Scientist: The target is hydrogenase expression/formation protein from Methylocaldum: MSLSNIFDRLVRNPSVTAVDREGLAEFAARHPQCLVGFFTDPKAHPENTDLAVVLPELLRAFPSLRAAVLKPEAVVATARDYGVAVFPALVFLDEGQVSKIMARIQAWADYHSQIQQWLEPKA

The starting binder is a nanobody, with both chains numbered sequentially rather than by an antibody scheme: DVQLVESGGGLVQPGGSLRLSCAASESILINHAMAWYRQGPGEQRELVAVIYILGSTKYADSVKGRFTISRDNAKNMVYLLMSNLRPEDTAVYYCNRRGGEPWGQGTQVTVSS

Computed backbone of the complex, before any changes:
Amino acid sequence: MSLSNIFDRLVRNPSVTAVDREGLAEFAARHPQCLVGFFTDPKAHPENTDLAVVLPELLRAFPSLRAAVLKPEAVVATARDYGVAVFPALVFLDEGQVSKIMARIQAWADYHSQIQQWLEPKA
Amino acid sequence: DVQLVESGGGLVQPGGSLRLSCAASESILINHAMAWYRQGPGEQRELVAVIYILGSTKYADSVKGRFTISRDNAKNMVYLLMSNLRPEDTAVYYCNRRGGEPWGQGTQVTVSS
């Protein structure tokens, strides 16, 4: 699967928005808790295909959650702004601030539990 | 699983200062925002301060200007410098990942004349 095919499939999901750097800032302003996906070429890093399969299933498990996915041409420059050094990565934003980075592919249970705990009300 | 151990609490007079420490058993600070919470007797646990991965901070209104959260990623340590302490700051203080579990035993801070 190519990087272009990954992005085409991801953006068909109604809970996913394709963004560049500026669009990500706007997205984060509209969604105080959101996920951001950073994907690179799956031929160089096969785990990119794995996260591309996992992300839609996470959004199904958490129906109110929204995700942005960086356009291929914006990934590397935007990753610097968000502290992402290793790909693929799933970044958790709280009011535009980087709250958590899950780099490379993780177990399903880890994604699910981290999101569940993150979305729980903070007393 | 990661363990977080709070220390540095104690008895202090109003207007005094304390520095709380939180030791992490693993290198988690590079991938997690960290926070201090507190819980007074019969009260709900409340967020006191947050330090995000890229270094920005957020404070509860009741502690702004008096408390400073910081961290040392190399030592896996999170700190809370508390100054100009008041009796209403009396609580058990907990360190955790933002939105994480489980909770440790915490460290007691008592501000009393």

Colleague: All the structures and binding outcomes here are predicted, not measured.

Scientist: Should Y52K, in the binder's CDR2, go into affinity maturation?

Colleague: No, it is predicted to undermine binding severely. Tyr52 rests against the target's strand residues Gln97 and Ser99, whereas lysine yields no reliable bound arrangement. A flexible, charged chain probably cannot replace the flat ring.

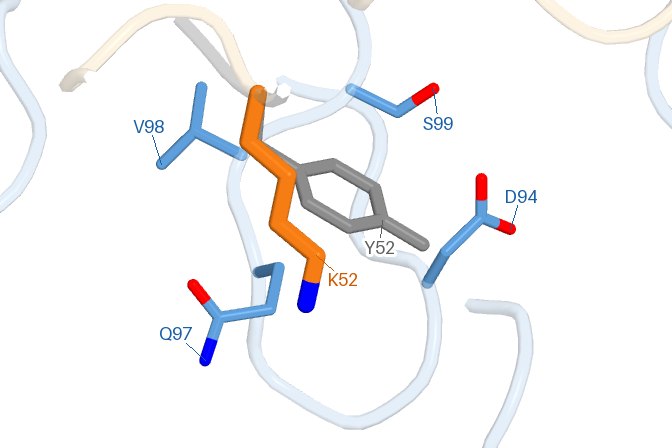
Y52K overlaid on the earlier pose, with the old side chain gray, the new one orange, and target Asp94, Gln97, Val98 and Ser99 blue. Dashes in these pictures mark polar contacts in a single prediction; the text counts only contacts that most of the models share.

Scientist: What happens to affinity with G99Q, in CDR3?

Colleague: Predicted affinity holds steady. Gly99 only grazes target Gln117, Trp118 and Lys122, while glutamine lies against Gln117 and hydrogen-bonds to it. That bond may merely replace one to water. The starting design remains the current lead.

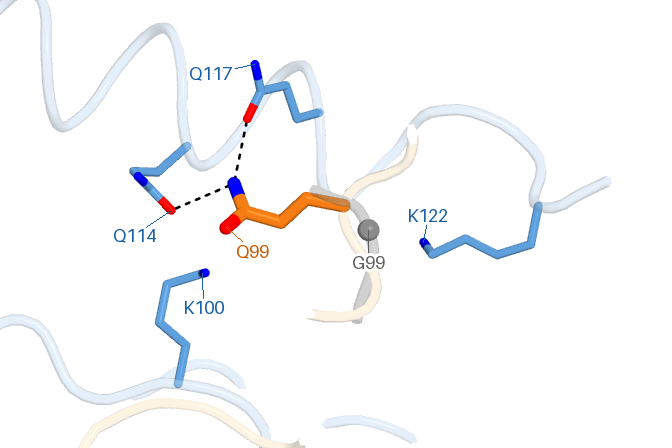
G99Q with target Lys100, Gln114, Gln117 and Lys122.

Scientist: Does Y52G weaken binding?

Colleague: Yes, drastically, in the prediction. Glycine removes the side chain that covers target Gln97 and Ser99 and may loosen CDR2 as well. No convincing complex emerges.

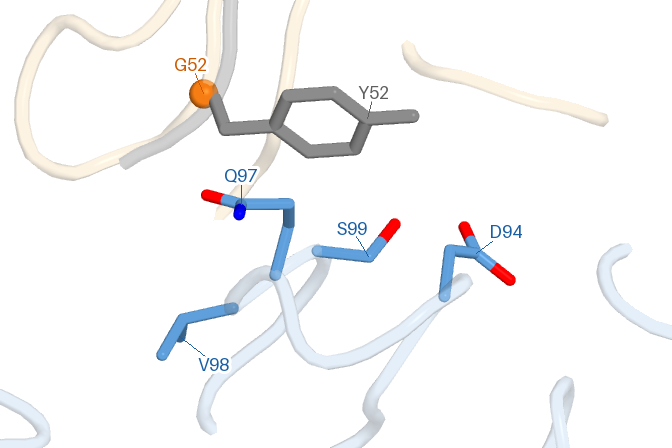
Y52G overlaid on the earlier pose, beside target Gln97 and Ser99.

Scientist: Is I53V with G99Q a downgrade from the current lead?

Colleague: No, a predicted upgrade, and it becomes the current lead. In CDR2, Val53 keeps isoleucine's backbone hydrogen bond to target Val98 and its packing against Val98 and Ser99, but no longer reaches Lys100 or Ile101. Binder Gln99 now hydrogen-bonds to target Gln114. Since G99Q alone is neutral, the smaller valine probably helps, by itself or in concert with glutamine.

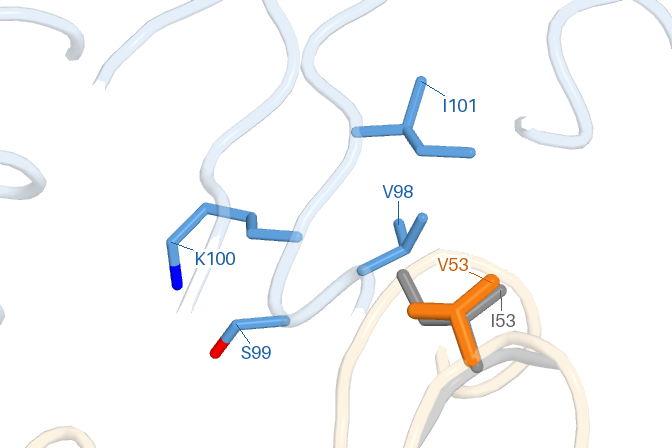
I53V with target Val98, Ser99, Lys100 and Ile101.

Scientist: Judge A33I in CDR1 with S56D in CDR2: does binding drop?

Colleague: Yes, predicted binding drops steeply. Ile33 retains alanine's backbone bond and packing with target Ser99, and Asp56 retains serine's hydrogen bond to target Gln97 while adding packing there. These contacts don't explain the loss, and neither change can be singled out.

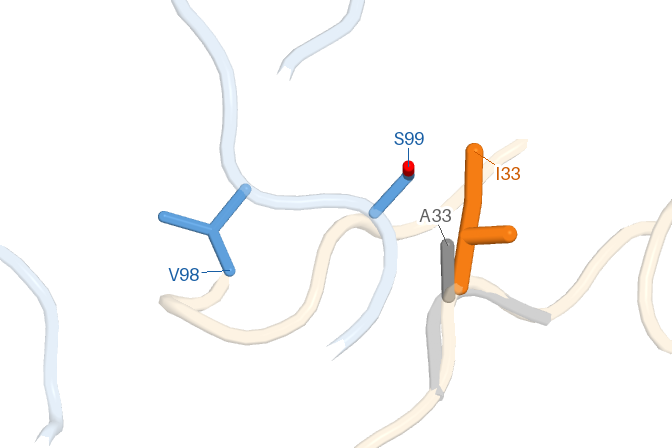
A33I with target Val98 and Ser99.

Scientist: How does G100R, in CDR3, alter recognition of the target?

Colleague: Modelled recognition worsens. Glycine's glancing contact with target Lys122 gives way to equally faint ones with Gln114 and Gln117. Binder Gln99 picks up target Lys122, while binder Val53 loses target Ser99. Arginine seems to add bulk without finding a firm partner in this loop.

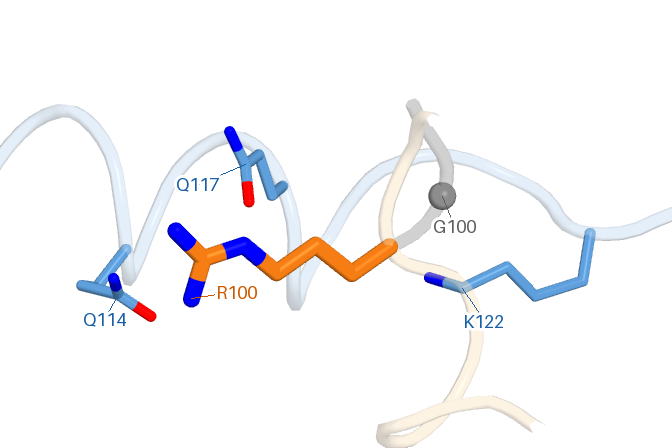
G100R with target Gln114, Gln117 and Lys122.

Scientist: Should Y52L be carried forward?

Colleague: No, it is expected to damage binding badly. Tyr52 leans on target Gln97 in the current lead, and with leucine the binder has no dependable placement. Hydrophobicity alone apparently isn't enough.

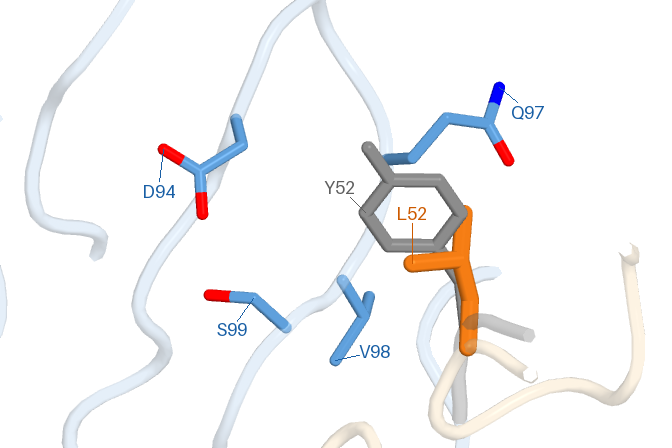
Y52L with target Asp94, Gln97, Val98 and Ser99.

Scientist: What happens to affinity when A33P is paired with R98I, in CDR3?

Colleague: Predicted affinity falls sharply, and the binding mode becomes uncertain. Beforehand, Ala33 bonds backbone to backbone with target Ser99, while Arg98 just brushes target Asp94 and Lys122. Proline lacks an amide hydrogen and could disrupt that pairing, though this round doesn't separate the changes.

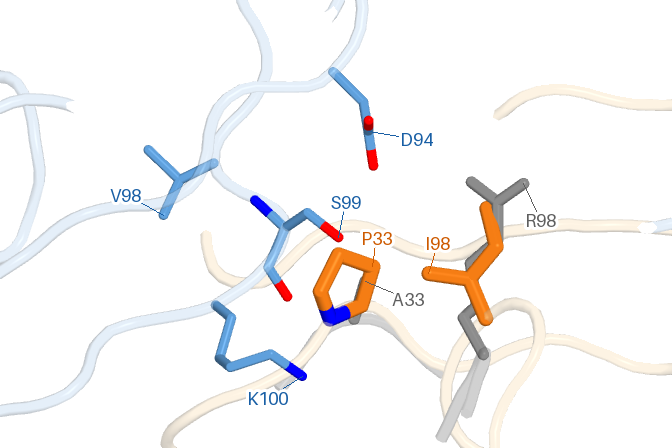
A33P and R98I overlaid on the earlier pose, with target Asp94, Val98, Ser99 and Lys100.

Scientist: Does V53L weaken binding?

Colleague: Yes, the computed loss is large. Leucine keeps valine's contacts with target Val98 and Ser99 and extends to Lys100 and Ile101, as isoleucine does, but binder Asn31 loses its packing against target Ile101. Branching farther from the backbone, leucine may crowd its neighbours.

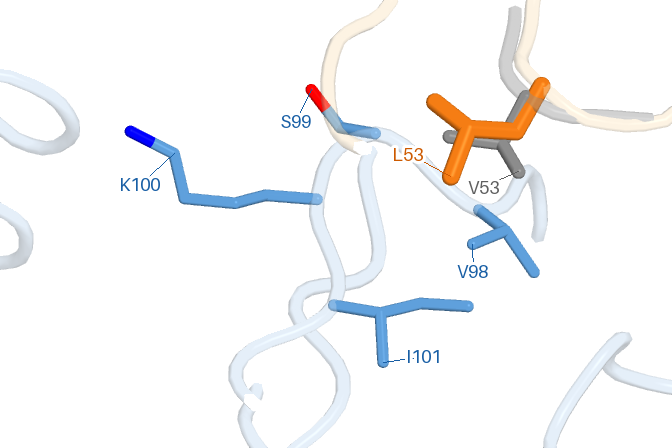
V53L with target Val98, Ser99, Lys100 and Ile101.

Scientist: Should E101G, in CDR3, count as a downgrade?

Colleague: No, it is a predicted upgrade and becomes the current lead. Glu101 has no lasting target contact, and glycine only skims target Gln117 and Glu120, but neighbouring binder Gly100 gains a backbone hydrogen bond with Gln117. Added flexibility, or removing a negative charge near target Glu120, may let the loop settle closer.

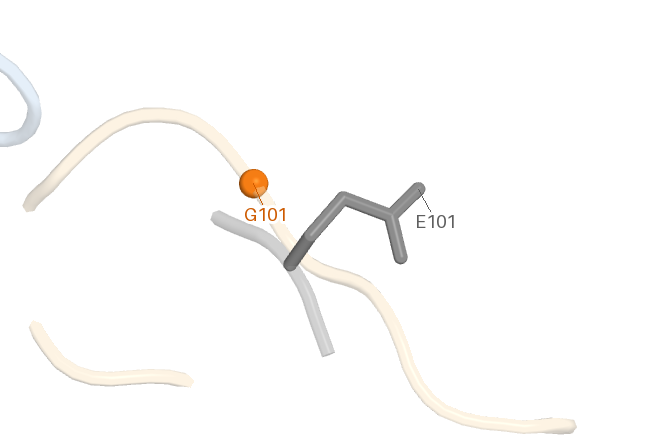
E101G, with no target residue near enough to draw.

Scientist: Judge V53S: does binding drop?

Colleague: Yes, predicted binding plunges. Valine both packs against target Val98 and pairs with its backbone, while serine gives no trustworthy complex. A small polar group probably cannot support that nonpolar contact.

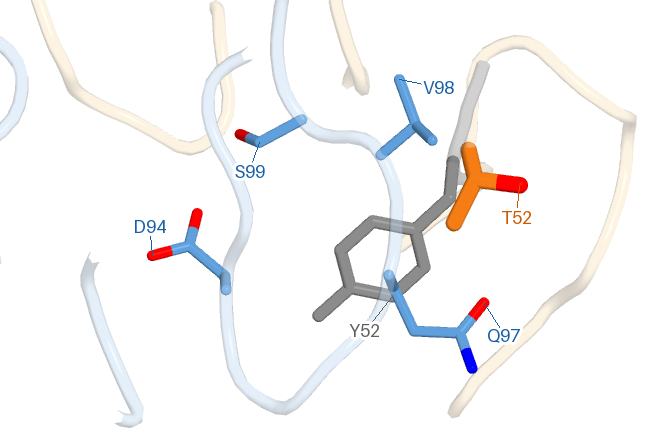
Y52T overlaid on the earlier pose, with target Asp94, Gln97, Val98 and Ser99.

Scientist: How does V53S alter recognition?

Colleague: Modelled recognition worsens greatly, for the reason just given. To correct the order, the round before this one is Y52T, which also causes a large predicted drop and leaves no reliable complex. Threonine keeps a hydroxyl but lacks the ring that lies against target Gln97.

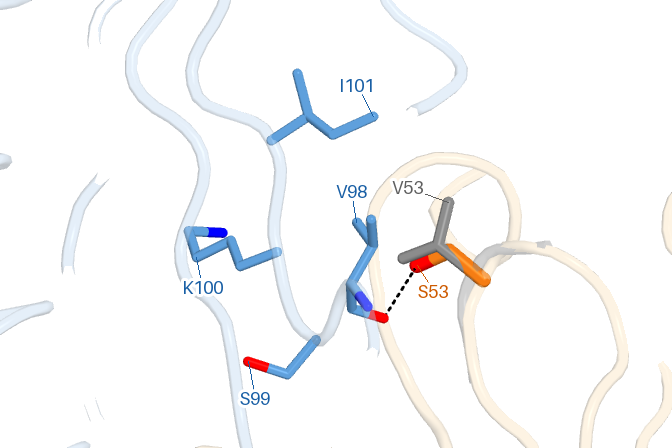
V53S with target Val98, Ser99, Lys100 and Ile101.

Scientist: Should V53T with R98A go into affinity maturation?

Colleague: No, the pair is predicted to undermine binding heavily. Thr53 keeps valine's contacts with target Val98 and adds a hydrogen bond to its backbone. Ala98 sheds arginine's charge conflict with target Lys122, but also its packing there. Binder Leu54 loses target Val98, and binder Gly100 loses its bond to target Gln117. Either change could be responsible.

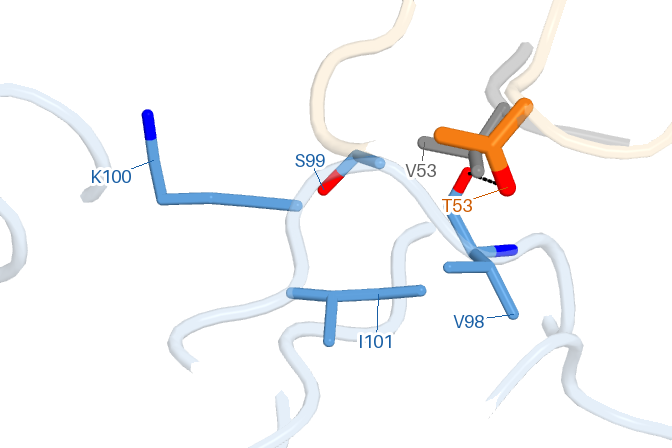
V53T with target Val98, Ser99, Lys100 and Ile101.

Scientist: What happens to affinity with S56Y?

Colleague: Computed affinity holds steady, so the current lead stays. Serine's hydrogen bond to target Gln97 becomes ring packing, and binder Tyr52 gains contact with target Asp94 and Ser99. The trade appears even.

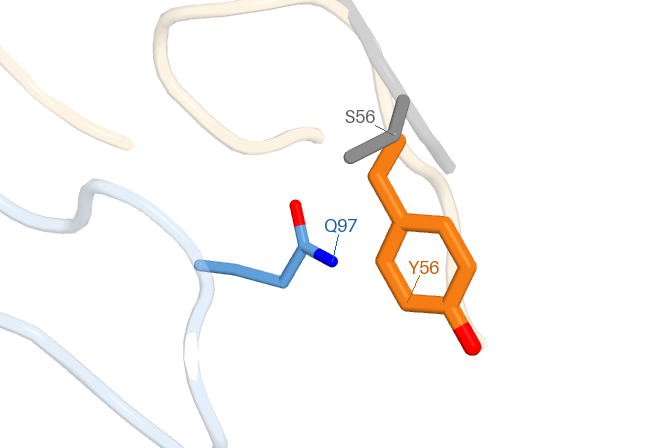
S56Y with target Gln97.

Scientist: Does K58H, in CDR2, weaken binding?

Colleague: No, predicted binding looks unaffected, and the current lead stands. Lysine's salt bridge to target Glu95 disappears, and histidine finds no stable partner. Ion pairs exposed to water often contribute little, which may apply here.

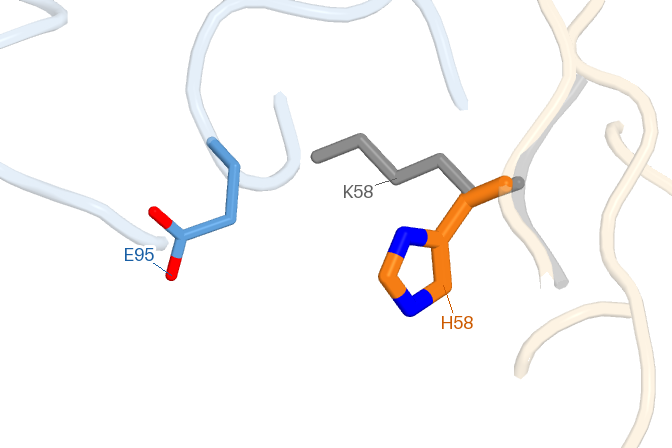
K58H with target Glu95.

Scientist: Is Y52H a downgrade?

Colleague: Yes, a predicted downgrade. Histidine still lies against target Gln97, as tyrosine does. An aromatic ring seems to preserve the arrangement, though this smaller, more polar one may fit less well.

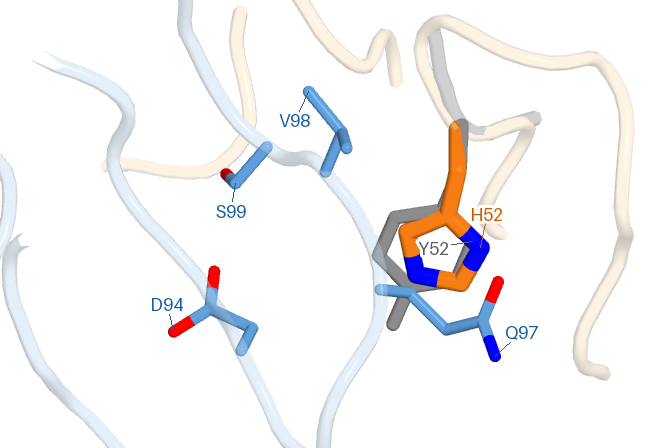
Y52H with target Asp94, Gln97, Val98 and Ser99.

Scientist: Judge G100R on the current lead, which now carries Gly101: does binding drop?

Colleague: No, predicted binding climbs, making this the current lead. Arg100 keeps glycine's backbone bond with target Gln117, hydrogen-bonds to the backbones of target Gln116 and Leu119, and lies along Glu120 and Pro121. Binder Arg98 leaves target Lys122 for a salt bridge with Glu120, and binder Tyr52 gains target Asp94. Arginine suits the free carbonyls at a helix end, and since the same change hurts beside Glu101, Gly101 probably lets it reach them.

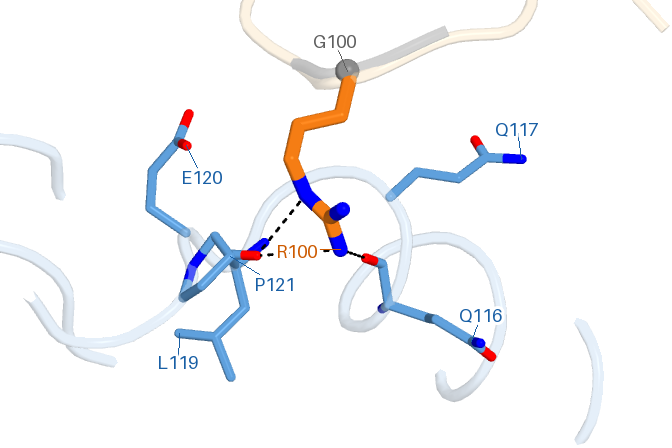
G100R with target Gln116, Gln117, Leu119, Glu120 and Pro121.

Scientist: How do Q99G and R100G together alter recognition?

Colleague: Predicted recognition worsens greatly. Binder position 99 trades hydrogen bonds to target Lys100 and Gln117 for a backbone bond with Trp118, and position 100 gives up arginine's network for a faint touch on Gln117. The bridge from binder Arg98 to target Glu120 goes, as does binder Tyr52's contact with target Asp94. The previous round implicates the lost arginine, and losing glutamine may add to the cost.

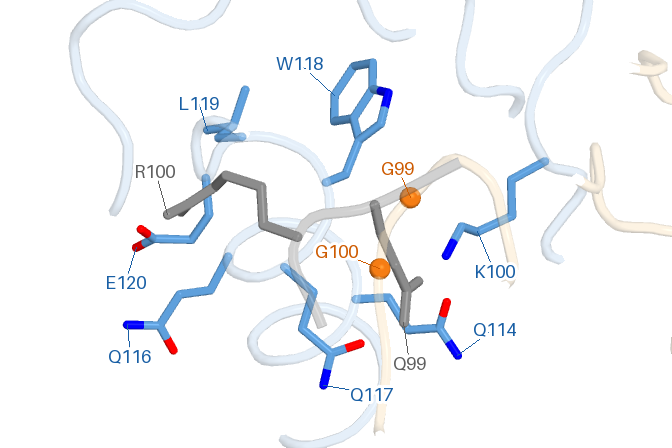
Q99G and R100G with target Lys100, Gln117, Trp118 and Glu120.

Scientist: Which design comes out best overall?

Colleague: The one carrying I53V, G99Q, G100R and E101G, which has a confidently modelled interface and far better predicted binding than the start: DVQLVESGGGLVQPGGSLRLSCAASESILINHAMAWYRQGPGEQRELVAVIYVLGSTKYADSVKGRFTISRDNAKNMVYLLMSNLRPEDTAVYYCNRRQRGPWGQGTQVTVSS

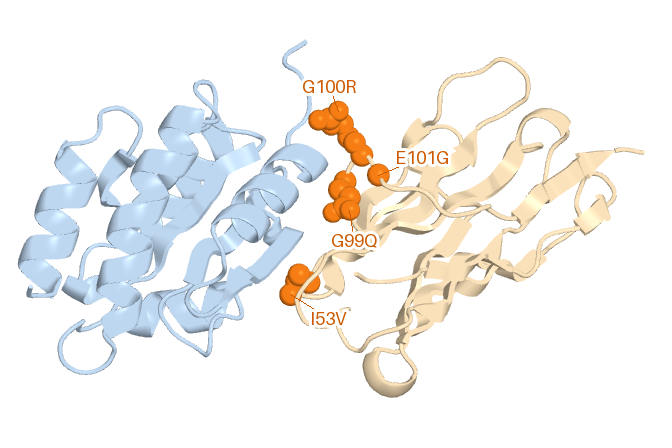
The whole final complex, with the target pale blue, the binder pale orange and side chains that differ from the start as orange spheres.

Scientist: What does this target want from a binder?

Colleague: The predictions favor backbone pairing along its strand, with binder Asn31, Ala33 and Val53 meeting target Ile101, Ser99 and Val98 respectively, and binder Leu54 resting against target Tyr82 and Val98. Binder position 52 prefers an aromatic ring, tyrosine over histidine, and position 53 prefers compact, nonpolar valine.

In CDR3, they favor hydrogen-bonding Gln99 and Arg100 at the target's helix end, with Gly101 alongside and Arg98 facing target Glu120. Binder positions 56 and 58 look more forgiving, accepting tyrosine and histidine respectively. The predictions argue against nonaromatic residues at 52, leucine or serine at 53, Arg100 beside Glu101, and the pairs A33I with S56D, A33P with R98I, and V53T with R98A.